Interviewer: The target is a twin-arginine translocation signal domain-containing protein, possibly just one domain of it: MYRRRFLGMTACVAGLAGCIGESDRELYFHEGDPFIGFADMDNFSGTVRIVPSCRDEAVEVSITDGQPNESIPYVREELGEECSFEISIDNEHAKSVHIRGTEYGGVGIDEDGEVTMAIEII

The starting binder is a nanobody, numbered sequentially along its chain rather than by an antibody scheme: QVQLVESGGGLVQPGGSLRLSCVDSRSSSNYFLSNWYRQAPGKERELVAALFANGYKKYADSVKGRFTISRDNAKNTVYLQMRDLKPEDTAVYYCNLKLANETRGGPWGQGTQVTVSS

Modelled complex:
């Protein structure tokens, strides 16, 4: 559902539905902005598999002592794009997450070995 | 215990340069998001620059082309290189380094004052 924000009622005379203020643009992630990235992986060693709803290919990333061998590659191709991710650890499903157009996610592993997802709005 | 220490601020003339540093005393360097914010008196805190886990960088329009965010993993330090400074850049600057085990928000340090005045 497209979010419409009314910003400065008198400044948006024509095409109100297309009148997006600067603050609304800053609330959305733009083309090139990542959906998710690795955060603190503690001292985990193993494989993280990420399956996006918005792209054709999944990625598998090897982690050695908390260090990923590569970045998670998924970036937005348009303003405010959303995507869901299925995250598996060593071939066992661990978490499902939906990343909204205003969000950036951090994939981590806590001291108990549980997959975590922190969500930030810039 | 302060976990984040900002430094490098000061008084500078318009057109000058400063390099801000953010040193994190925590042992982890796996930040999924590294930010610089600023807050001028009587104004809301605003995002100045962001460094994403994949190396992508994002800037506020008002500073694009003049400021550069970067990270030195060996020193566990995040920088904000500021060039062509203007009076409207006068503010207290804060860093914020996000780990997956932290909730949104969090304590802010004292920051570092940048004053651009002739």
């Amino acid at each position: 559902m497209y979010r419409r924000r009314f910003l400065g009622m008198t400044a948006c005379v024509a095409g109100l539905a297309g009148c997006i203020g600067e603050s609304d643009r800053e609330l959305y992630f733009h083309e090139g902005d990542p959906f998710i990235g690795f955060a603190d992986m503690d001292n985990f060693s193993g494989t993280v598999r990420i399956v996006p709803s918005c792209r054709d290919e999944a990625v598998e990333v090897s982690i050695t002592d908390g260090q990923p061998n590569e970045s998670i590659p998924y970036v937005r191709e348009e303003l405010g794009e959303e995507c869901s991710f299925e995250i598996s650890i060593d071939n066992e499903h661990a978490k499902s997450v939906h990343i909204r157009g205003t969000e950036y996610g951090g994939v981590g592993i806590d001291e108990d070995g549980e997959v975590t997802m922190a969500i930030e709005i810039i | 215990q302060v976990q984040l220490v900002e430094s490098g601020g000061g008084l500078v003339q318009p057109g000058g340069s400063l390099r801000l540093s953010c040193v994190d005393s925590r042992s982890s360097s796996n930040y999924f998001l590294s930010n610089w914010y600023r807050q001028a008196p009587g104004k809301e805190r605003e995002l100045v620059a962001a460094l994403f886990a994949n190396g992508y960088k994002k800037y506020a329009d008002s500073v694009k082309g003049r400021f550069t965010i970067s990270r030195d993993n060996a020193k566990n330090t995040v920088y904000l290189q500021m060039r062509d400074l203007k009076p409207e850049d006068t503010a207290v600057y804060y860093c914020n380094l996000k780990l997956a085990n932290e909730t949104r928000g969090g304590p802010w340090g004292q920051g570092t004052q940048v004053t651009v005045s002739s």

Where do they meet?

Designer: The binder's CDR1 lies across target strands bearing Y104, G105, G106, A118 and E120. CDR2 meets the target loop around D33 and P34, and CDR3 also reaches target E120. Everything here is computational: structures and outcomes alike come from prediction, not from an assay.

Interviewer: What does Y56F do in CDR2?

Designer: It ranks worse than the start. Binder Y56 rests against target G32, D33 and P34 and hydrogen-bonds to D33. Phenylalanine lacks the hydroxyl, so losing that bond is a plausible cause, though the variant has no reliable pose.

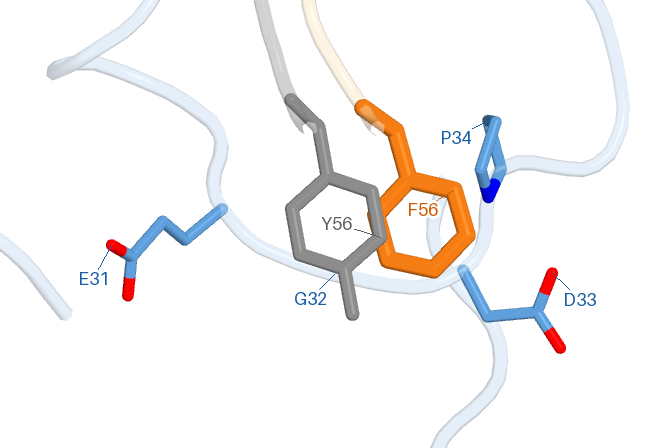
Y56F beside target E31, G32, D33 and P34, with the old side chain gray, the new one orange and target residues blue. Throughout, dashed lines are the polar contacts of just the one model drawn; some don't hold up in repeat predictions, and the text doesn't count them.

Interviewer: And F32Y, in CDR1?

Designer: Predicted binding is reduced. Binder F32 covers target A39, Y104, G105, G106, A118 and E120, and its backbone hydrogen-bonds to Y104. The tyrosine variant cannot be placed confidently, but this patch, rich in glycine and alanine, may suit a bare ring best.

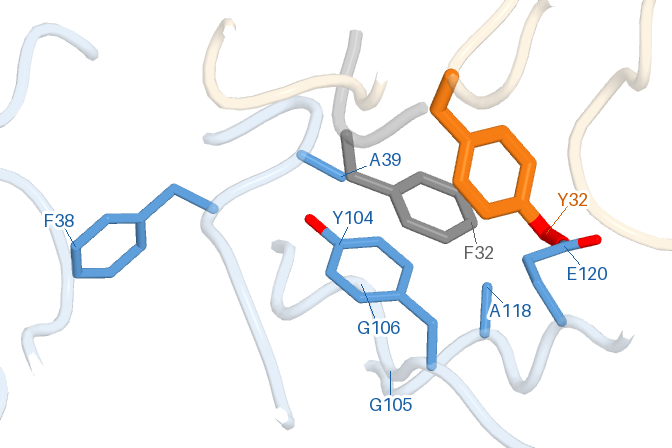
F32Y with target A39, Y104, G105, G106, A118 and E120.

Interviewer: What about L99A, in CDR3?

Designer: It is predicted to be advantageous and becomes the incumbent, the best design so far. Leucine and alanine both only graze target A39 and A118, so the contacts do not explain the gain.

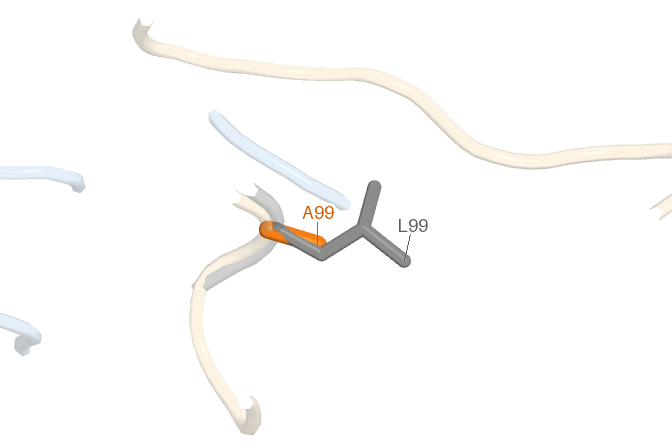
L99A, with no target residue near enough to be drawn.

Interviewer: With A99 in place, how does F52M fare in CDR2?

Designer: It ranks far worse. Binder F52 sits against target F29, P34, Y104 and I122, a largely hydrophobic cluster. No dependable pose emerges for methionine, whose flexible chain probably cannot replace a broad, rigid ring.

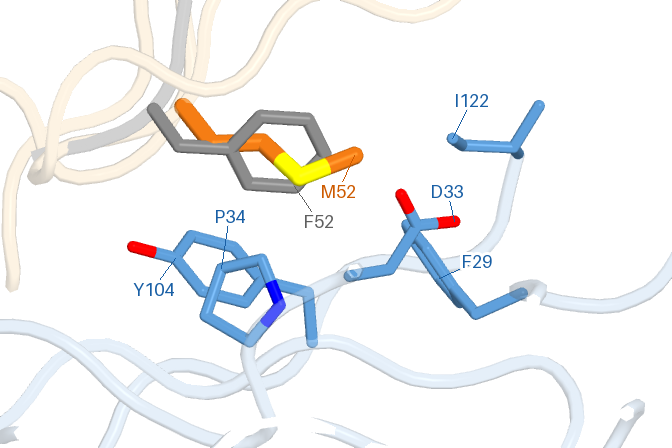
F52M among target F29, D33, P34, Y104 and I122.

Interviewer: And F52L?

Designer: It is predicted to be damaging, and its placement is uncertain too. Leucine and methionine are both hydrophobic, so the target's cluster seems to favor aromatic shape as well as a nonpolar surface.

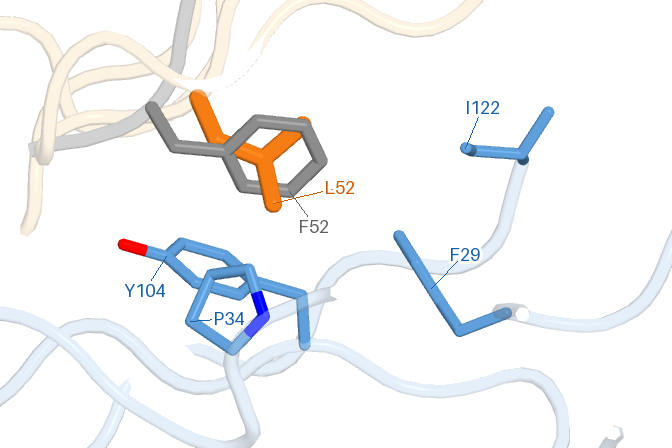
F52L among target F29, P34, Y104 and I122.

Interviewer: What does F32Y do on the L99A background?

Designer: Predicted binding is greatly reduced. The phenylalanine still covers the same target patch around G105 and G106, and tyrosine again yields no trustworthy pose. The added hydroxyl appears hard to accommodate.

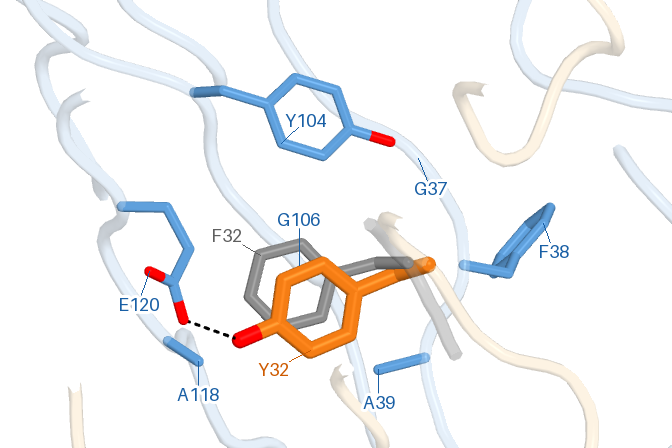
F32Y near target G37, F38, A39, Y104, G106, A118 and E120.

Interviewer: How about A50G, in CDR2?

Designer: It ranks worse. Binder A50 has no consistent target contact and the variant's pose is unresolved, so contacts offer no explanation. Glycine might loosen the backbone leading to binder F52.

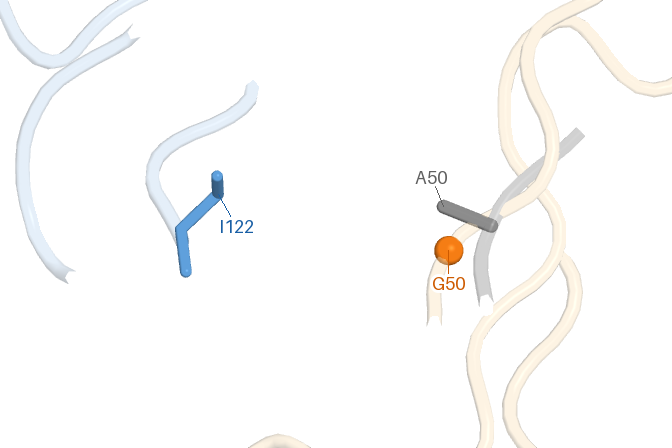
A50G with target I122.

Interviewer: What happens with N101A, in CDR3?

Designer: Predicted binding is greatly improved, making L99A+N101A the incumbent. The asparagine only brushes target T116, whereas alanine settles against target A118, a natural pairing of small nonpolar groups. CDR1 also changes: binder S29 gains hydrogen bonds to target D40, M41 and Q67, while binder N30 loses its backbone bond to D40. The benefit may be partly local and partly indirect.

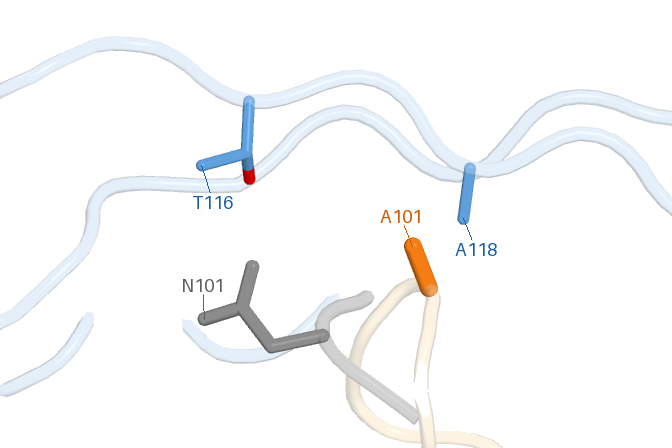
N101A beside target T116 and A118.

Interviewer: And K98N, in the same loop?

Designer: It is predicted to destabilize the complex severely. In the incumbent, binder K98 lies along target E120 and forms a salt bridge with it. Asparagine is shorter and neutral, so it cannot supply that charge pairing, and the variant has no credible pose.

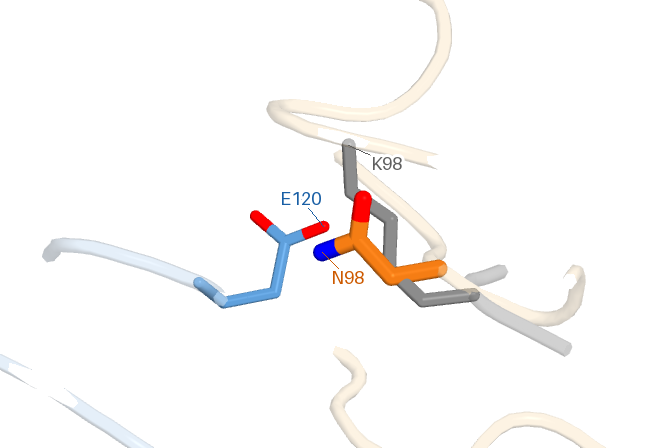
K98N with target E120.

Interviewer: How does F32Y fare on top of L99A+N101A?

Designer: It ranks far worse. This time there is a pose: tyrosine keeps most of the old contacts and adds a hydrogen bond to target E120, but leaves target G105. Binder S29 loses its bonds to target D40 and M41, while gaining one to Q67. The hydroxyl may find a partner only at the cost of how CDR1 sits.

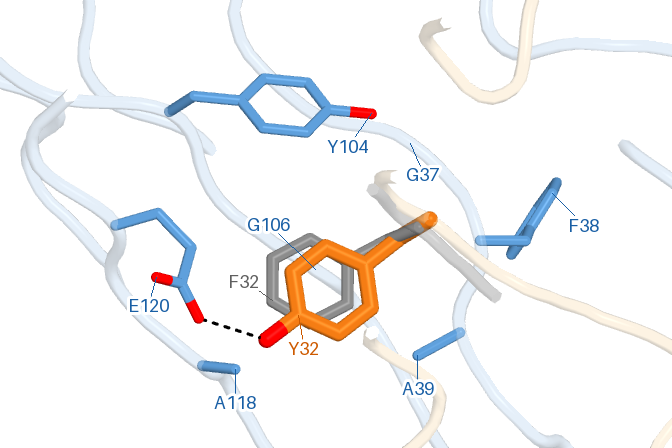
F32Y against target A39, Y104, G106, A118 and E120.

Interviewer: What about K98D?

Designer: Predicted binding is sharply reduced, with no reliable pose. Aspartate puts a negative charge where lysine pairs with target E120. Repulsion may contribute, but neutral asparagine also fares badly, so the missing salt bridge is the likelier shared cause.

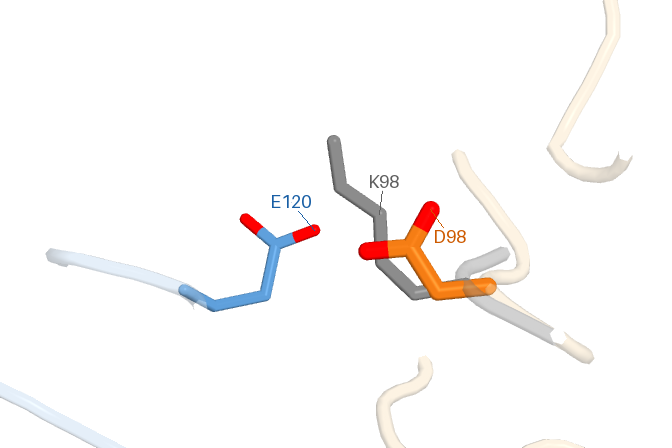
K98D with target E120.

Interviewer: And F32W?

Designer: It is predicted to be highly damaging. Tryptophan touches the same target residues as phenylalanine, but the backbone hydrogen bond to target Y104 disappears, as do bonds from binder S29 to target D40, M41 and Q67. As with tyrosine, extra bulk seems to displace CDR1.

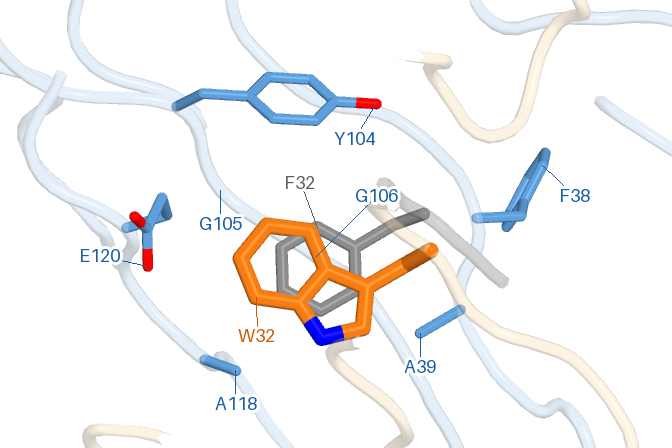
F32W against target A39, Y104, G105, G106, A118 and E120.

Interviewer: What does S28V do in CDR1?

Designer: It is predicted to stabilize the complex, and the incumbent becomes S28V+L99A+N101A. Serine scarcely reaches target D40, while valine presses against it, and binder N30 regains its backbone-to-backbone hydrogen bond with D40. Even a charged residue offers carbon atoms to lean on, and the branched valine may use them to steady the loop.

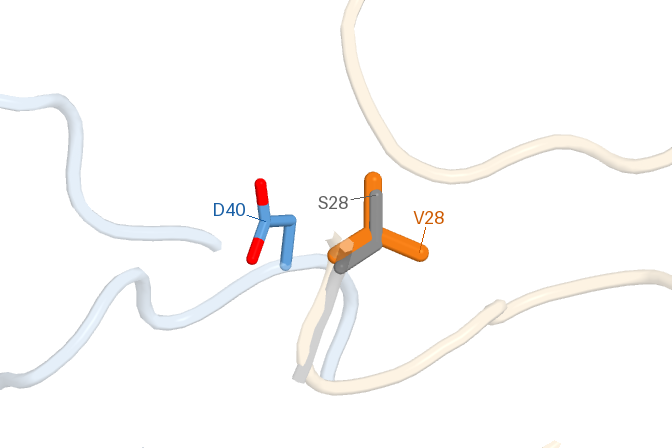
S28V beside target D40.

Interviewer: How about K58A, in CDR2?

Designer: It ranks far worse than the new incumbent. Binder K58 forms a salt bridge with target D33. The variant cannot be positioned with confidence, but alanine has neither the reach nor the charge for that interaction.

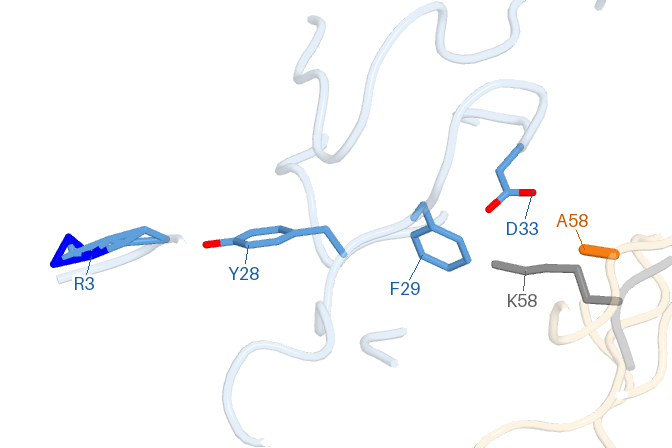
K58A near target R3, Y28, F29 and D33.

Interviewer: And L33W, in CDR1?

Designer: Predicted binding is much reduced. Binder L33 fits against target Y104, E120 and I122. Tryptophan is probably too large for that space, although there is no dependable pose to confirm crowding.

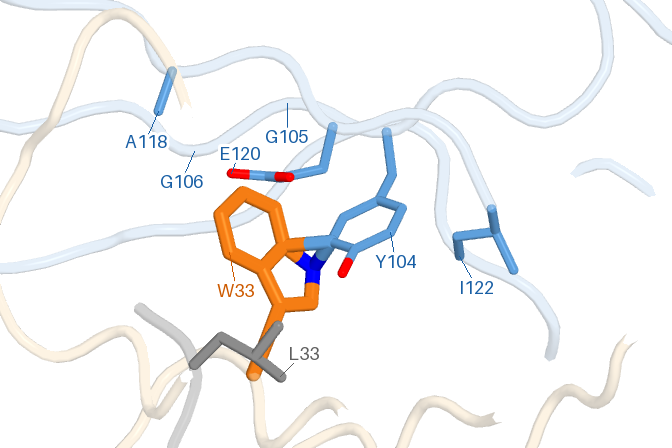
L33W with target Y104, G105, G106, A118, E120 and I122.

Interviewer: What happens with K58L?

Designer: It is predicted to be strongly damaging, and its pose is uncertain. Leucine offers more hydrocarbon than alanine but still cannot form the salt bridge to target D33. Together, the two mutations suggest that lysine's charged tip is what matters.

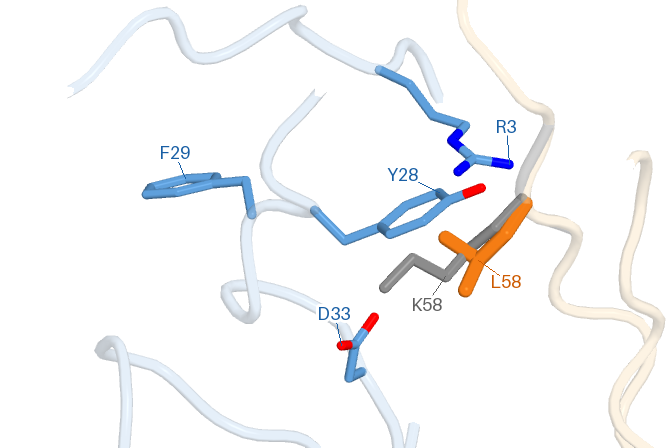
K58L laid onto the earlier design's pose, near target R3, Y28, F29 and D33.

Interviewer: And A53V, in CDR2?

Designer: It ranks far worse. Valine keeps alanine's contact with target G37 but loses the backbone hydrogen bond to target Y104. Binder F52 trades target I122 for F29, and binder Y56 gains a hydrogen bond to target D33. The branched side chain may push CDR2 out of position, at a cost the new contacts do not repay.

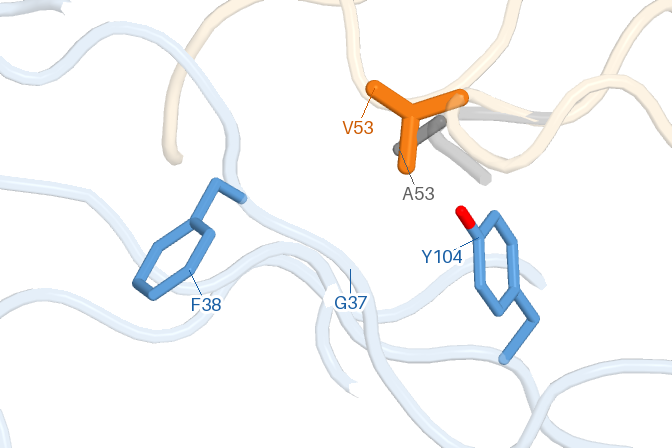
A53V beside target G37, F38 and Y104.

Interviewer: Which design comes out best overall?

Designer: S28V+L99A+N101A, which ranks far better than the start and has a confidently predicted interface. Its sequence is: QVQLVESGGGLVQPGGSLRLSCVDSRSVSNYFLSNWYRQAPGKERELVAALFANGYKKYADSVKGRFTISRDNAKNTVYLQMRDLKPEDTAVYYCNLKAAAETRGGPWGQGTQVTVSS

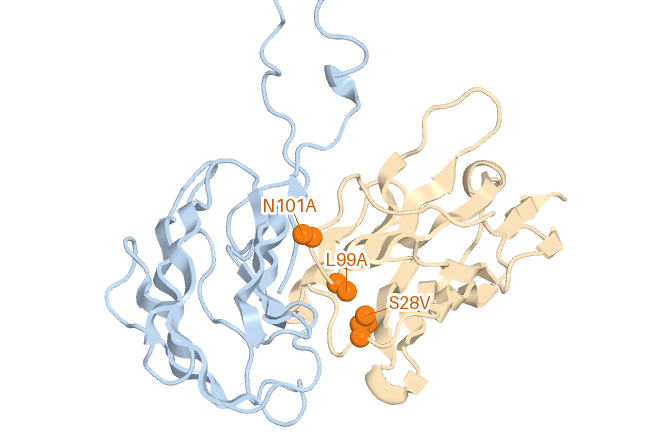
The whole final complex, with the target pale blue, the binder pale orange and the side chains of S28V+L99A+N101A as orange spheres.

Interviewer: So what does this target want from a binder?

Designer: The predictions favor a closely fitted nonpolar center: binder F32 over the target's G105 and G106, binder F52 against target P34, Y104 and I122, and binder L33 and A53 alongside at their present sizes. Around it, they favor lysines at binder positions 58 and 98, paired with target D33 and E120, and tyrosine over phenylalanine at 56. They also favor alanines at binder 99 and 101 and valine at 28, with binder S29 and N30 hydrogen-bonding around target D40.

The changes they discourage in the binder are enlarging positions 32, 33 or 53, replacing the ring at 52 with an aliphatic chain, removing either lysine's charge, and putting glycine at 50. In these models, a new hydrogen bond is a poor trade when it comes with the loss of bonds that seem to hold a loop in place.